Researcher: The target is an Immunity protein 63 domain-containing protein from Bacteroidota, with this sequence: MGFELIDYKNKGFQTSDIFMQLAIYYINEEFKKEQYIFTNKHSLEEYHKSVINGQMAGWFAFLWDLYIANASEEETMIQILQAVKTIIHHKENYISVNELQAIPTADGDFKIFYRKPFQTAELIRILDALIQMLQGTWNDTNYDMDINYRYSID

The starting design is a 78-residue minibinder: LLERLQAKFAALMKIMDGLRAENRRLYAAIMAVPPGSEEDKKLGKQFLDTLKAKKVVLWKLYATMMKIKHEKERLAAQ

Folding the sequences together gives this model.
């Protein structure tokens, strides 16, 4: 499992792309709602779909700094991330296996990997880091975010 | 057109492999010198420059992948 750079304006963290797939799924389900206005809305949504479908396996690219055009759009993405946090908090401590397996992805490796409940707190860690990067309050460039979730063959 | 795009993608992947190898080399070199030394600062700048180069290549890989997808869809519609 390789750690991939997740950065915005030269600050960020490293984690596995499969955790970003999960995070971007929930982000995109909120992002695609019509109230959220972005200059590059369609392209950013297509980028999110590429992430969700595992189309960058082995060369994961986090491209928000190319698609988020200005401070107003940064604030809009923060609103999206806060809404996602609320949704995730309502699931209490875990995202169930049934929910993980129901995520519409073309990536078979995602389905093989997500065979246990996922701790909601671990997803919140990713969402909070993304919020802080957009706010400019994240001060690390090489932080290894070790998510407490491991592949299991049983 | 499709063959040219696929060759470009493969060439970009080779560049990416070289940048990953350079990252590993620089990381090992950084770990071998005292933190805060002049060599630490020099190597750290090289490491950061390599990360910036990786980002440019990753963007080009994504753009090329999207062009390949579009061309396949265009050909399938004929």
């Amino acid at each position: 499992m390789g750690f991939e750079l997740i950065d915005y304006k030269n600050k960020g963290f490293q984690t596995s792309d499969i955790f970003m797939q999960l995070a971007i799924y929930y982000i995109n389900e909120e992002f695609k709602k019509e109230q959220y206005i972005f200059t590059n809305k369609h392209s950013l949504e297509e980028y999110h779909k590429s992430v969700i479908n595992g189309q960058m396996a082995g060369w994961f690219a986090f491209l928000w700094d190319l698609y988020i055009a200005n401070a107003s759009e940064e604030e809009t993405m923060i609103q999206i991330l806060q809404a996602v946090k609320t949704i995730i908090h309502h699931k209490e401590n875990y995202i169930s296996v049934n929910e993980l397996q129901a995520i519409p992805t073309a990536d078979g490796d995602f389905k093989i990997f997500y065979r246990k409940p996922f701790q909601t707190a671990e997803l919140i860690r990713i969402l909070d880091a993304l919020i802080q990067m957009l706010q400019g309050t994240w001060n690390d460039t090489n932080y290894d975010m070790d998510i407490n979730y491991r592949y299991s063959i049983d | 057109l499709l063959e040219r795009l696929q060759a470009k993608f493969a060439a970009l992947m080779k560049i990416m492999d070289g940048l990953r190898a350079e990252n590993r080399r620089l990381y090992a070199a950084i770990m071998a010198v005292p933190p805060g030394s002049e060599e630490d600062k020099k190597l750290g700048k090289q490491f950061l420059d390599t990360l910036k180069a990786k980002k440019v290549v990753l963007w080009k890989l994504y753009a090329t992948m999207m062009k390949i997808k579009h061309e396949k869809e265009r050909l399938a519609a004929q």

How does it sit on the target?

Modeller: The structures here are computed, so every effect on binding is a prediction rather than a measurement. The binder presents two helices. F9 and M13 on the first, with L58, L61, Y62 and M65 on the second, gather around W59 in a target loop. The binder's own W59 rests against target L66, and its R20 hydrogen-bonds to the backbone of target G58. Binder K55 forms salt bridges with target D7 and D65 and a hydrogen bond to the backbone of target F62, while binder K69 pairs with target E46.

Researcher: That is our working design for the first trial. If it carried F9->M and K55->F, would binding get stronger?

Modeller: No, it is predicted to weaken greatly, and the binder has no reliable placement. Methionine removes an aromatic ring beside target W59, and phenylalanine cannot supply the charge that paired with target D7 and D65. Either mutation could be responsible.

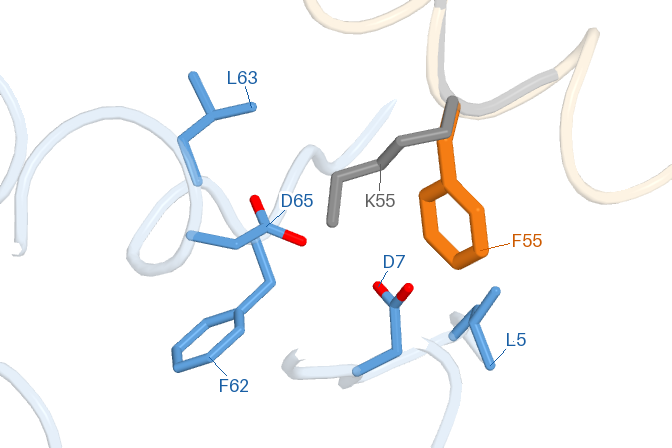
K55->F overlaid on the working design's pose near target D7, F62 and D65, with the old side chain gray, the new one orange and target residues blue. The close-ups each come from a single predicted structure, whose polar contacts are dashed; some don't hold up in repeat predictions, and the text doesn't count them.

Researcher: Do K52->H and K69->N leave binding intact?

Modeller: Yes, predicted binding is essentially untouched, and the working design stays. Either residue at binder position 52 only grazes target N10. Asparagine at 69 gives up the salt bridge to target E46 and just brushes target Q55, which suggests that bridge contributes little.

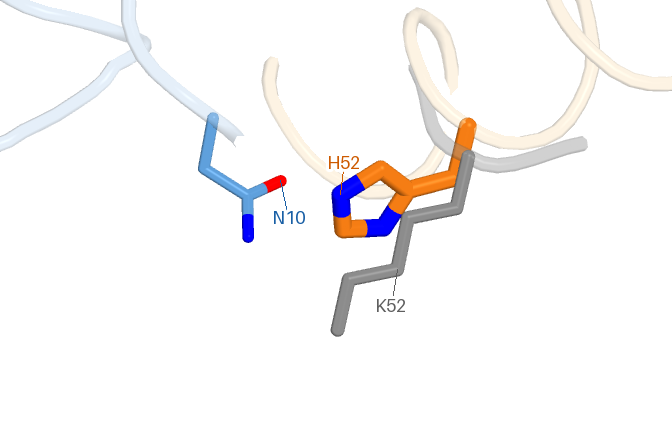
K52->H beside target N10.

Researcher: Is F9->L with Y62->L a gain or a loss, in your view?

Modeller: Seemingly a large loss, with no trustworthy bound arrangement predicted. Binder F9 lay against target W59, and binder Y62 against target Y47, W59 and L63. Leucine is hydrophobic but may not cover the surface those rings did, though their separate shares are unknown.

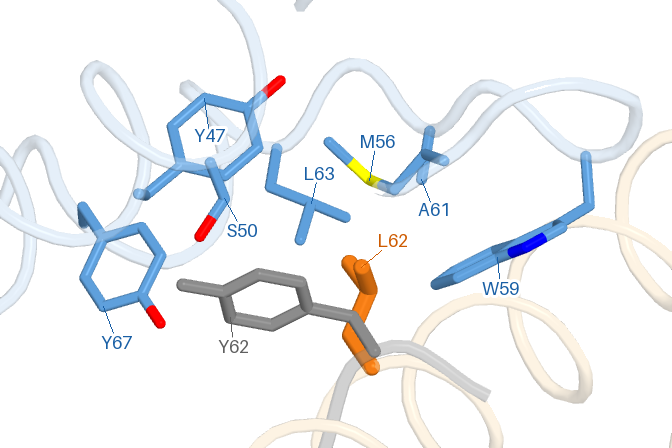
Y62->L overlaid on the working design's pose among target Y47, M56, W59 and L63.

Researcher: Does the variant with K55->G and L61->E enhance binding?

Modeller: No, it sharply reduces predicted binding and leaves the binder's position uncertain. Glycine removes the side chain that reached target D7, D65 and F62, while glutamate puts a charge where leucine met target W59. Both are plausible costs.

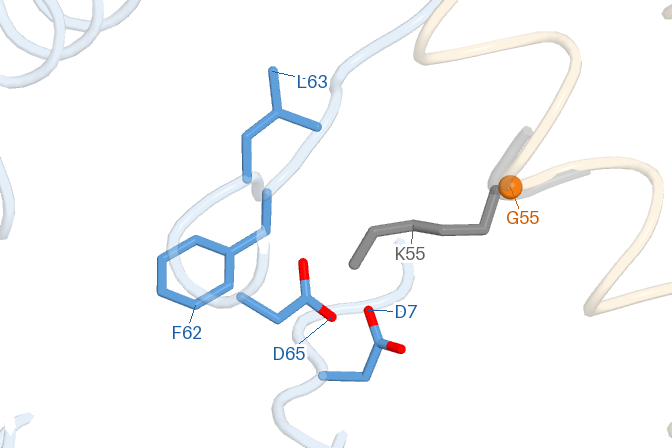
K55->G overlaid on the working design's pose near target D7, F62 and D65.

Researcher: In the model, do F9->Y and L58->Y tighten or loosen the complex?

Modeller: They loosen the modelled complex severely, and no convincing pose emerges. Both original residues touched target W59, with binder L58 also meeting target A61. Tyrosine may be too bulky at 58, or its hydroxyl unwelcome at 9, but this trial cannot distinguish the two.

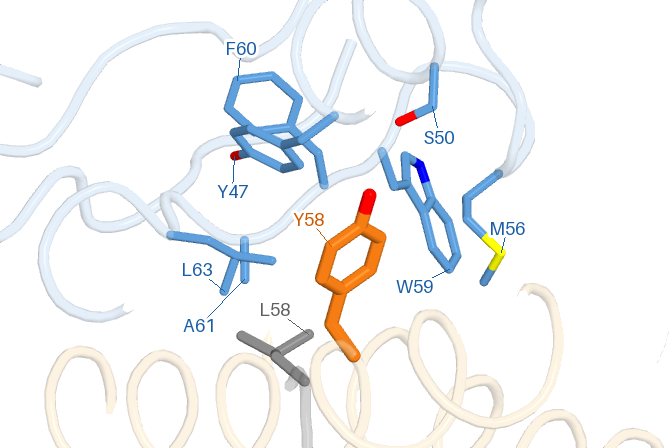
L58->Y beside target W59, F60 and A61.

Researcher: If the binder carried G44->R and W59->I, would it bind more strongly?

Modeller: Yes, much more strongly by prediction, and both mutations enter the working design. Binder position 44 has no lasting target contact before or after. Isoleucine at 59 keeps the contact with target L66, the binder shifts, and its L51 now meets target L5. A smaller side chain at 59 may let the helix settle better, but neither mutation is tested alone.

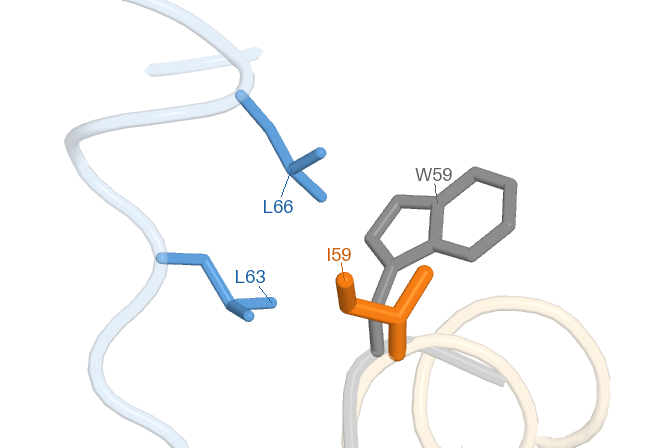
Binder W59->I next to target L63 and L66.

Researcher: On that new background, do R20->Y and F47->M leave binding intact?

Modeller: No, they badly impair predicted binding. In the working design, binder R20 bridges to target E4 and bonds to the backbone of target G58; tyrosine bonds to the backbone of target M1 instead. Binder position 47 trades a faint touch on target Q14 for packing against target F3. The pose moves and binder I59 leaves target L66, so the new contacts apparently fail to repay what is lost.

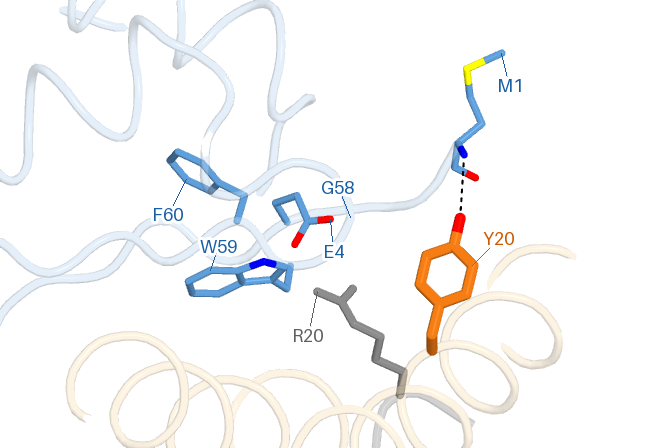
R20->Y with target M1, E4 and G58.

Researcher: Would you call M13->Y with Y27->L a gain or a loss?

Modeller: A large predicted loss. Tyrosine at binder position 13 lies against target W59 as methionine did, and leucine at 27 reaches target F3 and M145, where tyrosine had no stable partner. These contacts do not explain the decline.

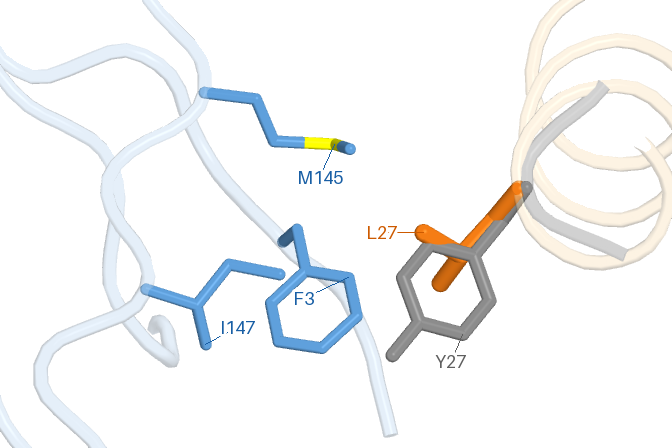
Y27->L near target F3, M145 and I147, with the earlier binder overlaid on the new pose.

Researcher: Do R20->P and K55->R enhance binding?

Modeller: No, they are expected to reduce it greatly. Proline loses the links to target E4 and G58 and may distort the first helix. Arginine at 55 keeps lysine's polar partners and also leans on target D7. The pose shifts and binder K54 gains a salt bridge to target E4, evidently without making up the cost.

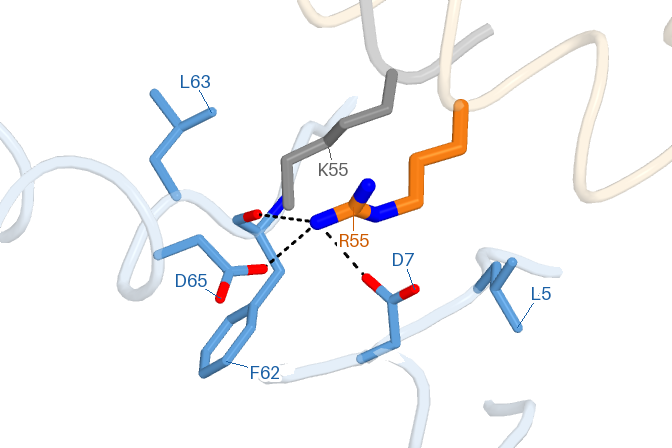
K55->R among target L5, D7, F62 and D65.

Researcher: Do F47->V and K55->D tighten or loosen the modelled complex?

Modeller: They loosen it drastically, leaving no dependable predicted pose. Binder F47 only skimmed target Q14, whereas binder K55 paired with target D7 and D65. Repulsion between the new aspartate and those acids is a likely cause, although valine may contribute.

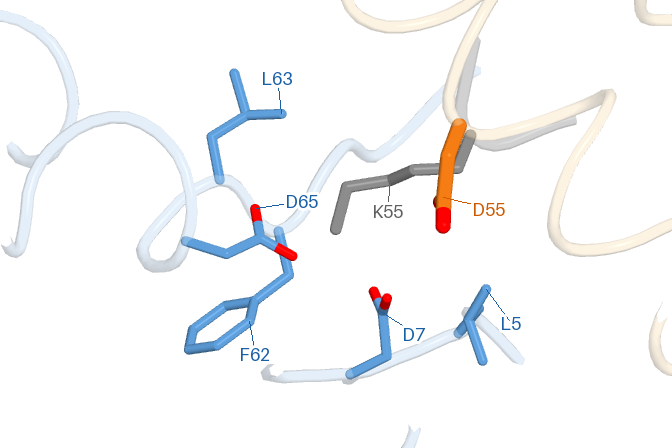
K55->D overlaid on the working design's pose near target D7, F62 and D65.

Researcher: If the binder carried R44->L and K45->L, would binding get stronger?

Modeller: No, it is predicted to weaken instead. Neither original residue holds a steady contact; leucine at 44 gains one with target Y143, while leucine at 45 stays free. The contacts offer no explanation, though replacing surface charges with hydrophobic groups may be unfavorable.

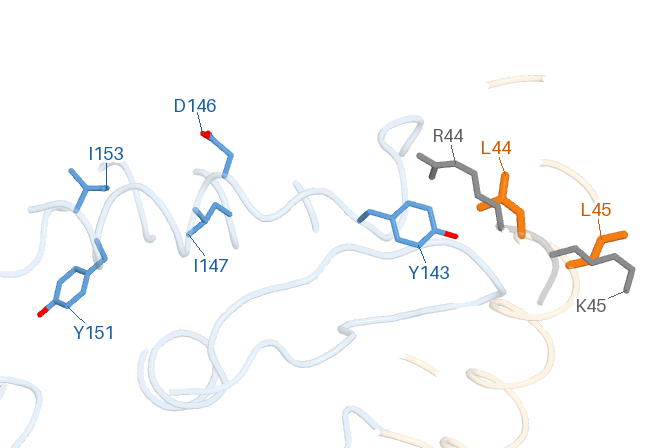
R44->L and K45->L with target Y143, D146 and I147.

Researcher: Does binding stay intact with M31->R and K55->R?

Modeller: No, the prediction is a severe impairment. Binder position 31 stays clear of the target either way, and arginine at 55 retains the bonds to target D7, D65 and F62, so the contacts reveal no cause. Both trials containing K55->R fare poorly, which casts suspicion on it, but each includes another mutation.

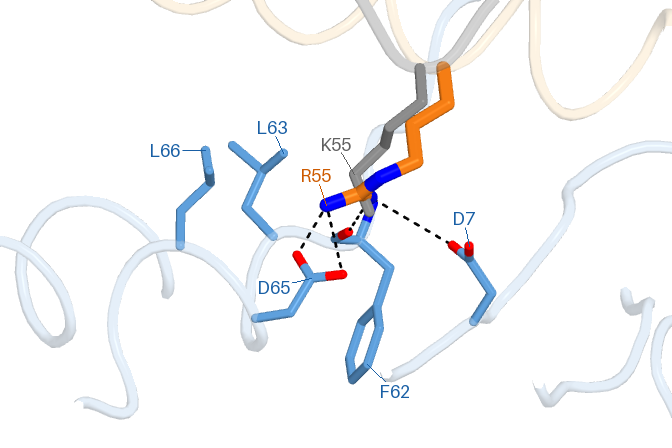
K55->R beside target D7, F62, D65 and L66.

Researcher: Is Y27->F with R44->K a gain or a loss?

Modeller: Seemingly neither; the prediction is a wash, and the working design stands. Neither ring at binder position 27 engages the target consistently. Lysine at 44 keeps arginine's charge and adds only a glancing touch on target M145.

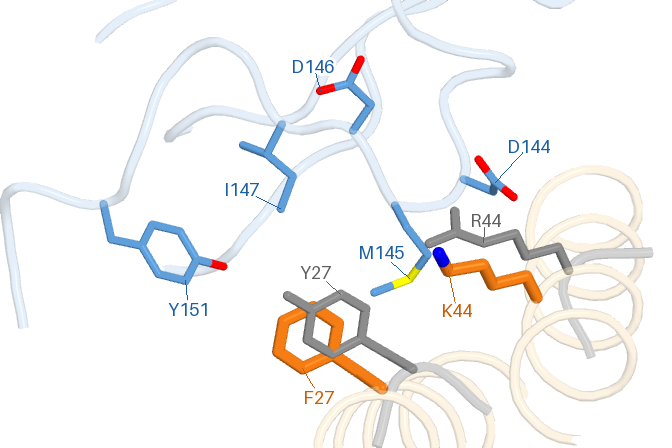
R44->K and Y27->F with target D144, M145 and D146.

Researcher: Does the variant with F47->Y and L58->A enhance binding?

Modeller: Yes, it enhances predicted binding, and both mutations join the working design. Binder position 47 goes from brushing target Q14 to hydrogen-bonding with the backbone of target F3. Alanine at 58 loses target A61 but keeps target W59. Elsewhere, binder M16 meets target W59, binder K54 pairs with target E4, and binder Y62 bonds to the backbone of target Y47. The small alanine may allow a closer fit, though this trial alone cannot assign the credit.

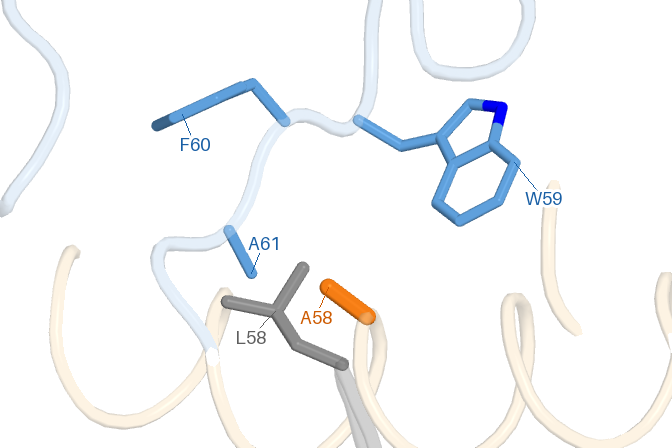
L58->A against target W59, F60 and A61.

Researcher: From there, do R4->K and Y47->F in the binder tighten or loosen the complex?

Modeller: Neither; the modelled complex is about as tight, so neither is kept. Binder position 4 remains away from the interface. Phenylalanine at 47 replaces the backbone hydrogen bond with packing on the same target residue, F3. Since this reversal costs so little, L58->A probably accounts for much of the preceding gain.

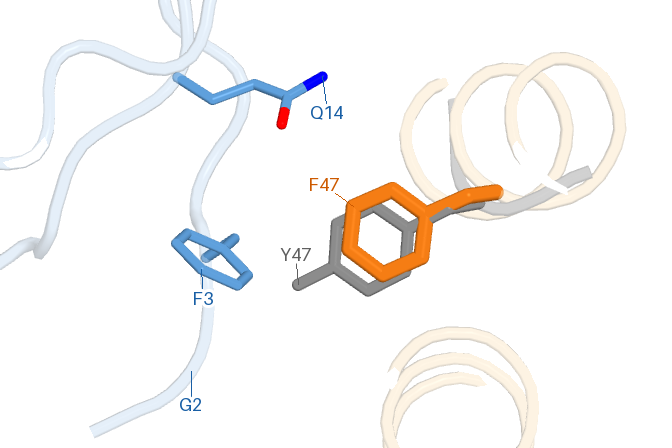
Binder Y47->F near target G2, F3 and Q14.

Researcher: If the binder carried R44->V and L61->H, would its binding get stronger?

Modeller: No, it is predicted to weaken greatly. Valine loses arginine's faint contact with target D144. Histidine still meets target W59, but its polar ring may suit that surface less than leucine does. The pose shifts: binder R20 regains target E4, binder Y47 moves its hydrogen bond from target F3 to target Q14, and binder L51 loses that glutamine. The blame cannot be divided between the mutations.

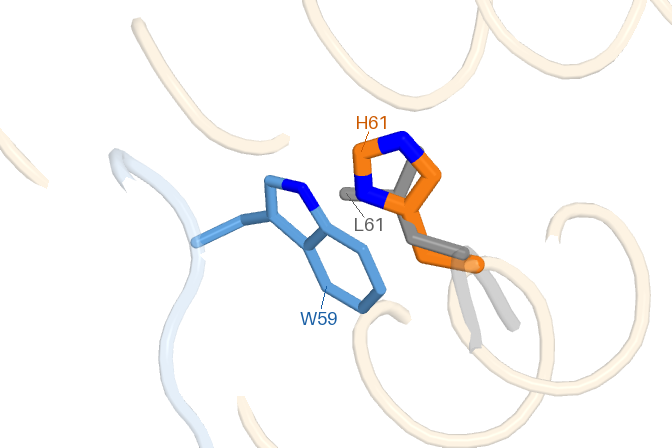
L61->H against target W59.

Researcher: Which design comes out best overall?

Modeller: The one carrying G44->R, F47->Y, L58->A and W59->I. Its interface is confidently modelled, and it is predicted to bind far better than the start. Its sequence is: LLERLQAKFAALMKIMDGLRAENRRLYAAIMAVPPGSEEDKKLRKQYLDTLKAKKVVAIKLYATMMKIKHEKERLAAQ

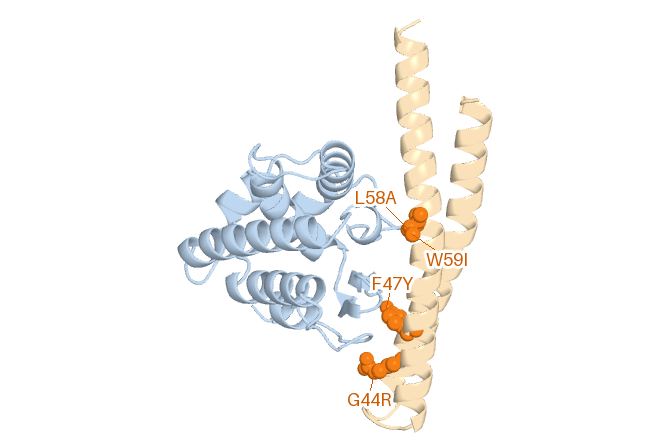
The whole final complex, with the target pale blue, the binder pale orange and the side chains from G44->R, F47->Y, L58->A and W59->I as orange spheres.

Researcher: What does this target want from a binder?

Modeller: The predictions favor a hydrophobic enclosure for target W59, built from binder F9, M13, M16, A58, L61, Y62 and M65, with the broad ring of Y62 also covering target Y47, M56 and L63. Nearby they favor modest size: alanine at binder position 58, and isoleucine at 59 against target L66. Binder Y27, L51 and M66 extend the packing to target F3, L5 and E46 respectively, and either tyrosine or phenylalanine serves at binder position 47.

They also favor well-placed positive side chains: binder K55 at target D7 and D65, binder K54 at target E4, and binder R20 at the backbone of target G58. Arginine or lysine seems suitable at binder position 44, despite little direct contact.

Because the mutations come in pairs, the warnings are inferences. The predictions argue against replacing binder K55, even with arginine, or giving up R20. Around target W59, they disfavor trimming the rings at binder positions 9 and 62, adding bulk at 13 or 58, and putting a polar or charged side chain at 61.